# Reading the interface of a minibinder for a mycobacterial YbaB/EbfC protein

The binder covered a largely helical surface of its target, a YbaB/EbfC DNA-binding family protein from an unclassified Mycobacterium. Leucines and valines from the N-terminal helix and a helix near the C-terminus lined this surface, interspersed with polar and charged side chains.

Target sequence: MSGLAEAVMARLAEQRDLVAAVDEQIKSMSVRVTSRDHNVRVRVDGYGAMTDLWLGPSAHRLGPSVLAALIVETARVAEALVTERCNYLASELGARLAQLQQQKVSD

Starting minibinder, 68 residues: NSMREPLESIMKDTIKLAKKLIKEMKEKGDKDLKKAIEKIKEITGEAIKGLPKEVREKFFKKLRKLLD

All structures and binding changes here came from computational prediction, and none was measured. Each variant was built on the best design so far, called the baseline, and compared with it.

## 1. M3Q and L51M

Binder Met3, in helix 1, lay against target Leu89 and Ala90, while loop residue Leu51 touched target Val19. Following these replacements, the complex showed severely impaired predicted binding. No reliable pose emerged. A polar glutamine may have suited that nonpolar patch poorly, though L51M could also have contributed.

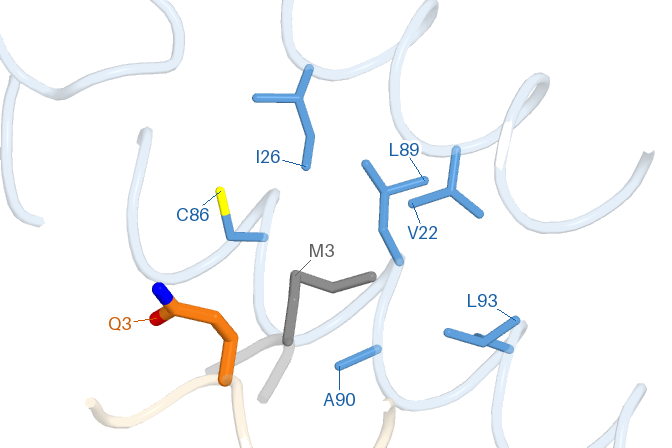
M3Q overlaid on the earlier pose near target Leu89 and Ala90, with the old side chain gray, the new one orange and target residues blue. These views use one predicted model apiece and draw its polar contacts as dashes; the text goes by what most predictions agree on, which may be fewer bonds.

## 2. D13E, I40V and I43V

Binder Asp13 made a salt bridge to target Arg11 and a hydrogen bond to Gln15. From helix 2, Ile40 touched target Met9 and Leu12, and Ile43 touched Leu12 and Arg16. When the three replacements entered the baseline, predicted binding declined sharply. The model could not place the binder confidently. Shortening both isoleucines possibly left target Leu12 poorly covered.

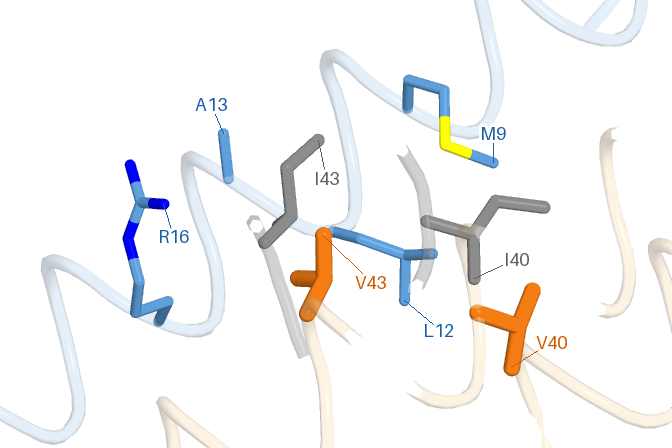
I40V and I43V beside target Met9, Leu12 and Arg16.

## 3. L7N, D13Q and T14V

In helix 1, Leu7 rested on target Val19 and Leu93, Asp13 paired with Arg11 and Gln15, and Thr14 touched Leu12 while hydrogen bonding to Gln15. Taken together, the replacements appeared to strongly disfavor predicted binding. The pose was uncertain. Losing a charge, a hydroxyl and some nonpolar bulk at once left several plausible causes.

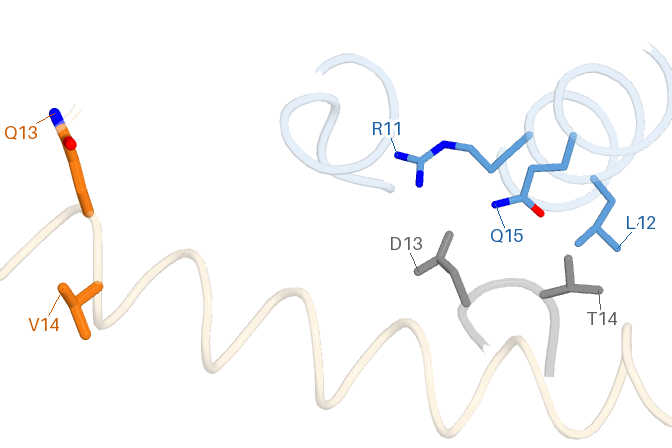
T14V and D13Q on the earlier pose, near target Arg11, Leu12 and Gln15.

## 4. D13L, D32N and A47E

Binder Asp13 engaged target Arg11 and Gln15, loop residue Asp32 grazed target Met1, and Ala47 in helix 2 sat against target Arg16. This combination made predicted binding much weaker. With no dependable structure, there was no evidence that Glu47 paired with the arginine. Leucine could not have reproduced the polar bonds of Asp13, which may have mattered.

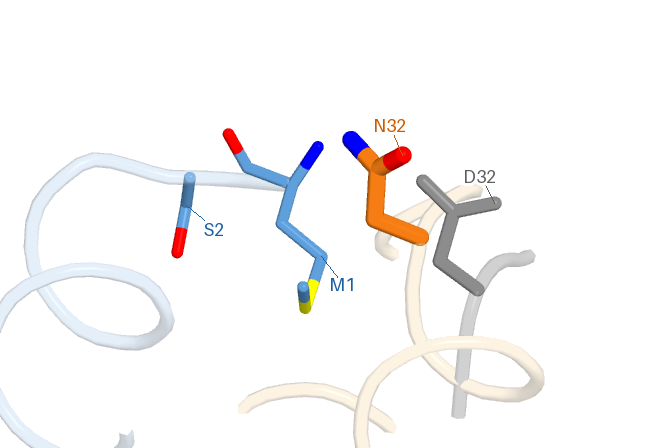
D32N on the earlier pose, near target Met1 and Ser2.

## 5. L21Y and D32E

Binder Leu21, in helix 1, nestled among target Leu4, Ala5 and Val8, while Asp32 only brushed Met1. With these replacements introduced, predicted affinity fell steeply. No convincing complex formed in the model. Tyrosine may have been too large for that patch, and seemed a likelier cause than the conservative loop change.

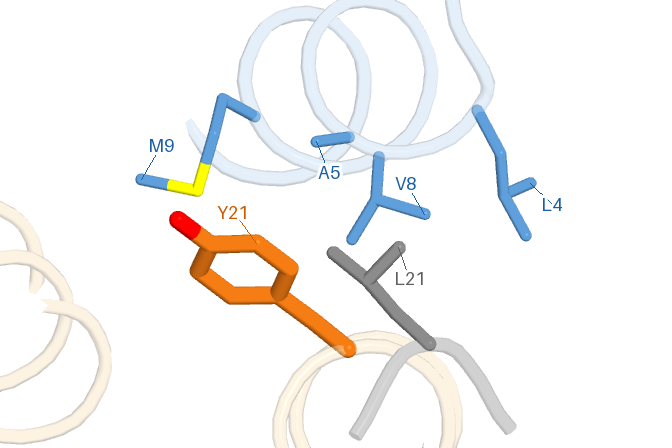
L21Y beside target Leu4, Ala5, Val8 and Met9.

## 6. D32Y and I43F

Binder Asp32 lay at the fringe near target Met1, and Ile43 covered target Leu12 and Arg16. Following the two aromatic replacements, the complex showed greatly impaired predicted binding. Its arrangement was unresolved. A rigid ring at position 43 might have crowded the target helix, although D32Y was not ruled out.

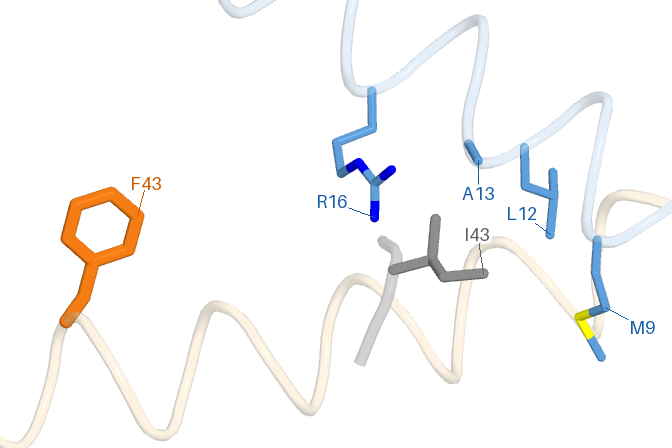
I43F on the earlier pose, against target Met9, Leu12 and Arg16.

## 7. P6M, A47G and L51H

Binder Pro6, early in helix 1, contacted target Ala90 and Leu93. Ala47 touched target Arg16, and Leu51 touched Val19. When these replacements were introduced, modelled binding declined heavily. No trustworthy pose was found. Glycine could have loosened helix 2 and histidine weakened a nonpolar contact, so little could be concluded about methionine at position 6.

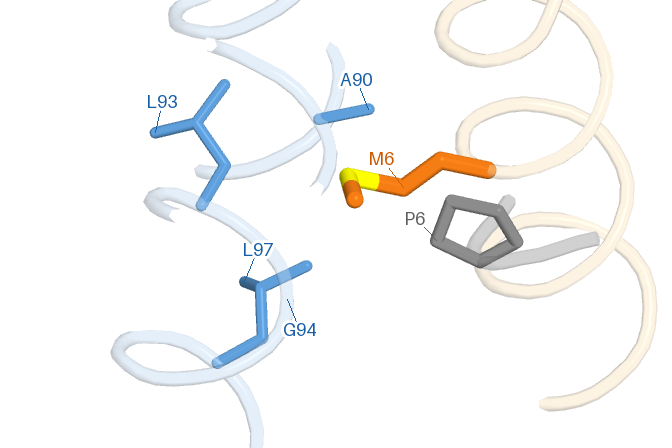
P6M beside target Ala90, Leu93 and Leu97.

## 8. L7F and K20Y

Binder Leu7 bridged target Val19 and Leu93, while Lys20, further along helix 1, scarcely reached target Val105. As a pair, the replacements appeared roughly neutral for predicted binding. Phe7 kept Val19 but traded Leu93 for Val22, Tyr20 met target Leu4 and Ser106, and binder Met3 picked up Ile26. The rings apparently found room without a net benefit, and the starting design remained the baseline.

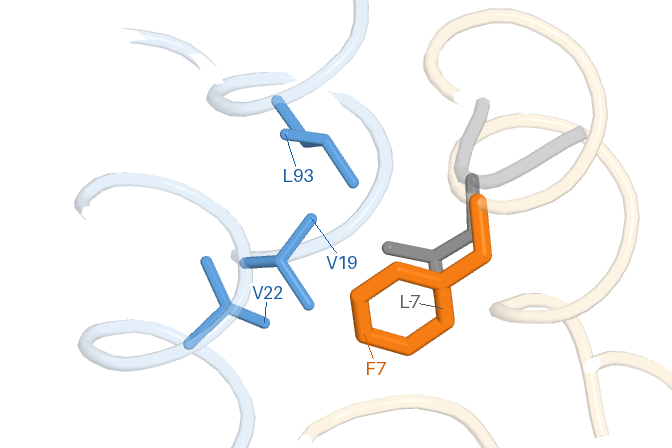
L7F near target Val19, Val22 and Leu93.

## 9. L17W and K39L

Binder Leu17, in helix 1, contacted target Arg11, Leu12 and Val105, and Lys39 in helix 2 leaned on target Met9. The two replacements made predicted binding far weaker. The binder had no well-defined placement. Tryptophan perhaps fitted the leucine's space badly, but its effect could not be separated from that of K39L.

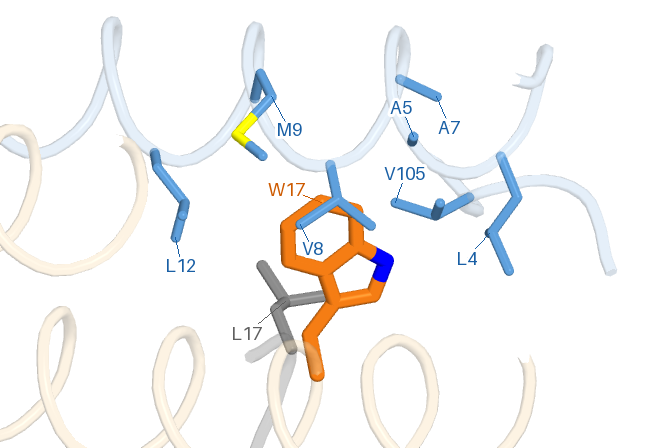
L17W on the earlier pose, among target Val8, Leu12 and Val105.

## 10. I10V, L17Q and E24D

Along helix 1, Ile10 reached target Gln15, Leu18, Val19, Leu93 and Leu97, spanning both target helices. Leu17 touched Arg11, Leu12 and Val105, and Glu24 touched Leu4. With all three replaced, predicted affinity fell a long way. No pose could be trusted. Each new side chain was shorter or more polar, which probably thinned the packing along the helix.

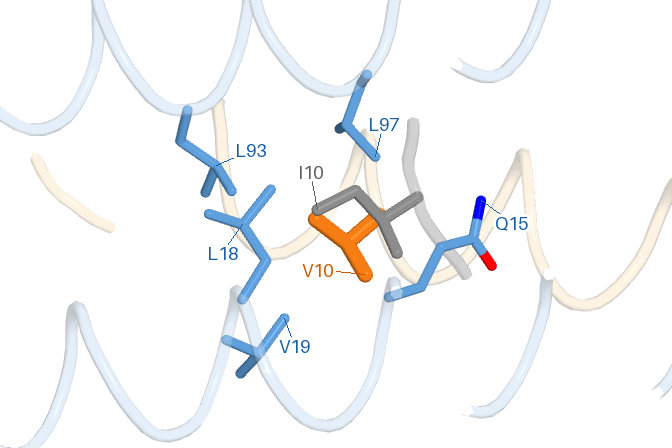
I10V among target Gln15, Leu18, Val19, Leu93 and Leu97.

## 11. P6L and I40M

Binder Pro6 sat on target Ala90 and Leu93, and Ile40 on target Met9 and Leu12. Following these replacements, the complex showed improved predicted binding, and this variant became the baseline.

Leu6 contacted Leu93 and Leu97, while Met40 kept the isoleucine's partners. Binder Asn1 gained a hydrogen bond to the backbone of target Gly46, the Ser2 backbone bonded to target Asn87, and Met3 reached Ile26. Leucine's reach and methionine's flexibility may have improved the nonpolar fit, though neither was tested alone. The gain came even though Asp13 lost its bonds to Arg11 and Gln15, and Thr14 its packing on Leu12.

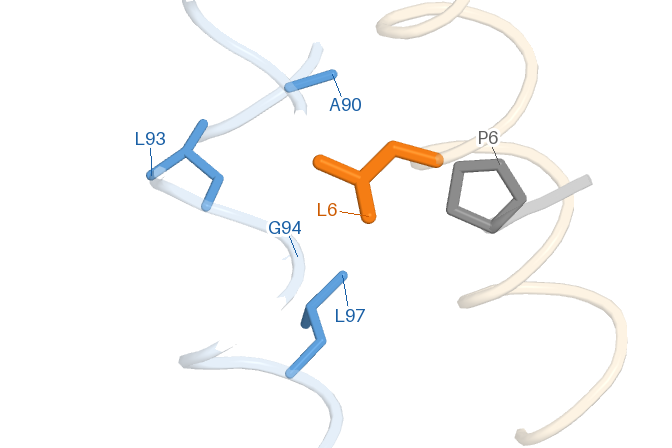
P6L beside target Ala90, Leu93 and Leu97.

## 12. N1P, L7P and G50D

In the new baseline, binder Asn1 bonded to the target Gly46 backbone and touched Cys86, Leu7 lay on target Val22 and Asp23, and the backbone of loop residue Gly50 bonded to target Lys27. When the three replacements were added, predicted binding declined drastically. The model gave no credible pose. Proline lacks a backbone amide hydrogen, so L7P may have distorted helix 1.

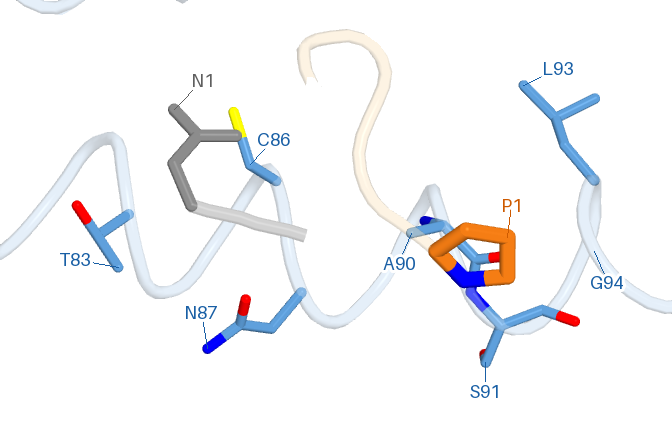
N1P on the earlier pose, near target Cys86, Asn87 and Ala90.

## 13. L6I, I10V and L17A

Binder Leu6 covered target Leu93 and Leu97. Ile10 touched Gln15, Leu18 and Val19, with a backbone hydrogen bond to Gln15, and Leu17 touched Arg11 and Leu12. Jointly, the replacements appeared to strongly disfavor modelled binding.

Ile6 contacted Ala90 and Leu93 but missed Leu97, Val10 lost Gln15, and Ala17 only grazed Val8 and Leu12. Binder Ile43 also lost target Met9. All three new residues were still nonpolar, suggesting that reach and shape mattered as well as hydrophobicity.

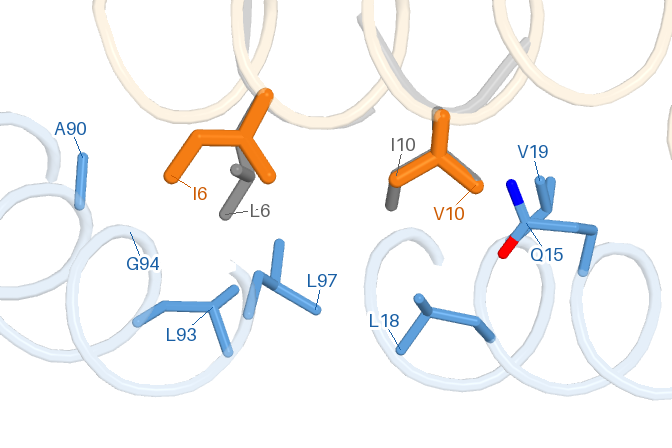
I10V and L6I near target Gln15, Val19, Leu93 and Leu97.

## 14. E24R and A47W

Binder Glu24 rested on target Leu4, and Ala47 on target Arg16. These replacements made predicted binding much weaker.

Arg24 kept Leu4, and Trp47 spread across Gln15, Arg16 and Val19. Binder Asp13 regained its polar bonds and Met3 reached Val22. However, Leu17 lost Leu12, Glu46 lost Arg16, and the Ser2 backbone lost its bond to Asn87. The large ring may have displaced neighboring contacts, though the charge reversal could also have played a part.

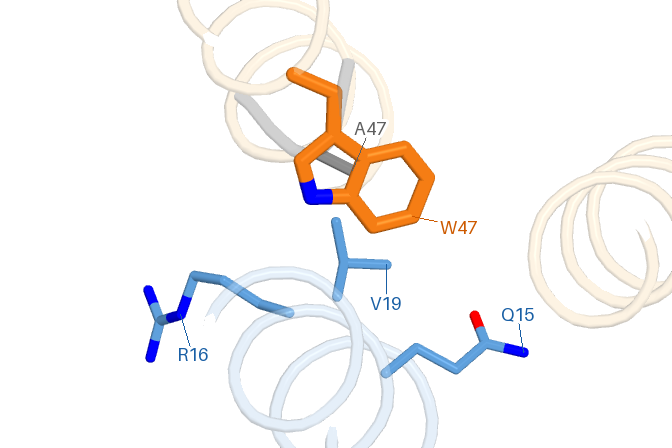
A47W against target Gln15, Arg16 and Val19.

## 15. E46D and P52A

Binder Glu46, in helix 2, lay along target Arg16, and loop residue Pro52 touched target Tyr47. With both replacements introduced, computed affinity fell sharply. The docking became uncertain. Aspartate kept the charge with less reach, and alanine may have relaxed the loop, so either could have been responsible.

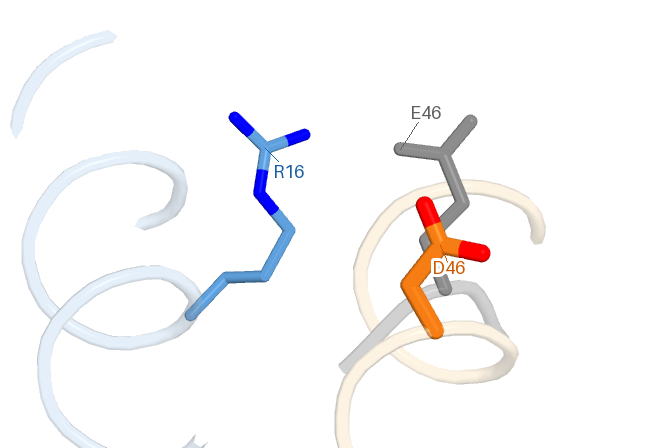
E46D beside target Arg16.

## 16. R4V and L17W

Binder Arg4, in helix 1, made only glancing contact with target Ile26, while Leu17 sat on target Arg11 and Leu12. Following these replacements, the complex showed impaired predicted binding. Val4 met target Tyr47, and Trp17 touched Val8 and Arg11 but left Leu12. As in variants 13 and 14, the decline accompanied poorer contact between position 17 and Leu12, hinting that this packing mattered.

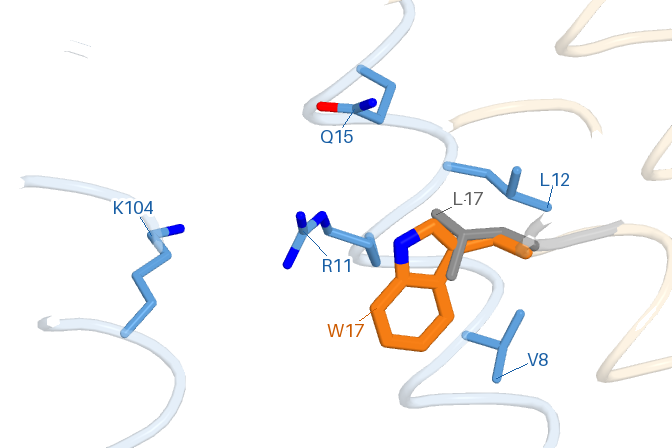
L17W near target Val8, Arg11 and Leu12.

## 17. M11Q and L21V

In helix 1, Met11 touched target Val19, and Leu21 covered target Leu4, Ala5 and Val8. When these replacements entered the baseline, predicted binding declined steeply. No reliable complex was obtained. Added polarity at position 11 and reduced reach at position 21 could each have weakened a nonpolar contact.

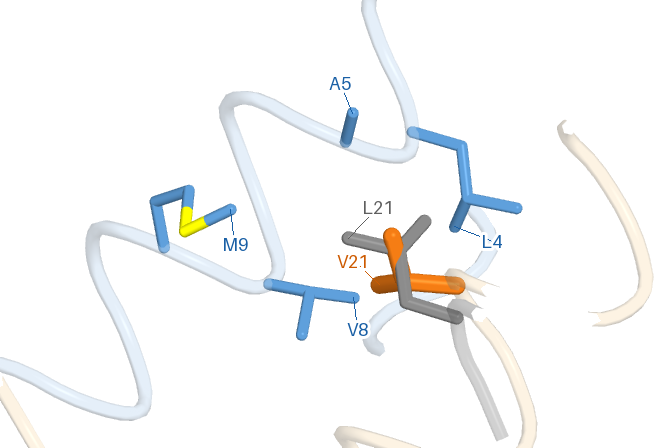
L21V beside target Leu4, Ala5 and Val8.

## 18. L7K, K19E and L67A

Binder Leu7 lay against target Val22 and Asp23. Neither Lys19 in helix 1 nor Leu67 in helix 3 had a lasting target contact. Taken together, the replacements appeared to favor predicted binding, and all three were kept.

The pose shifted, with Lys7 packing on Val19 and forming a salt bridge to Asp23. Binder Met3 gained Val22 and Leu6 gained Ala90 and Gly94, while Asn1 and Ser2 lost their contacts with target Gly46, Cys86 and Asn87. Lysine plausibly suited this boundary by offering a hydrocarbon stem to the valine and a positive tip to the aspartate. Glu19 and Ala67 stayed clear of the target, but indirect effects could not be excluded.

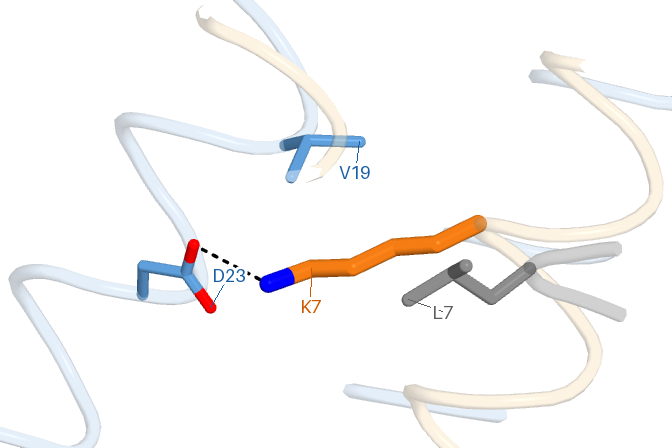
L7K near target Val19 and Asp23, with the old binder overlaid on the new pose.

## The resulting design and the target's preferences

Variant 18 was the best overall, carrying P6L, L7K, K19E, I40M and L67A. Its interface was modelled confidently, and its predicted binding was far better than that of the starting design.

Final sequence: NSMRELKESIMKDTIKLAEKLIKEMKEKGDKDLKKAIEKMKEITGEAIKGLPKEVREKFFKKLRKLAD

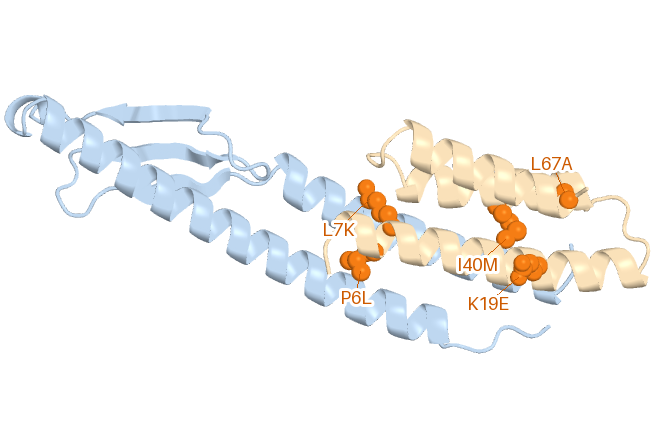
The final complex, with the target pale blue, the binder pale orange and side chains that differ from the start as orange spheres.

The predictions favored a long nonpolar stripe on binder helix 1, with Met3 on target Val22, Ile26 and Leu93, Leu6 on Ala90, Leu93 and Gly94, and Ile10 on Gln15 and Leu97. It continued with Leu17 on Val8, Arg11, Leu12 and Val105, and Leu21 on Leu4 and Ala5. From helix 2, Met40 and Ile43 covered target Met9 and Leu12, while Glu46 and a small Ala47 lay against Arg16.

Polar partners completed the modelled interface: binder Lys7 with target Asp23, Ser9 with Gln101, Asp13 with Arg11 and Gln15, and Lys20 with the Val105 backbone. The Asp13 bonds came and went without tracking the outcomes, so packing seemed the better guide.

Since every variant combined replacements, the advice on any one position remained an inference. The predictions favored medium-sized nonpolar side chains at 3, 6, 10, 17, 21, 40 and 43, and a long positive one at 7. They argued against shortening that nonpolar set or making it polar, against large rings at 17, 21, 43 or 47, and against proline at 7.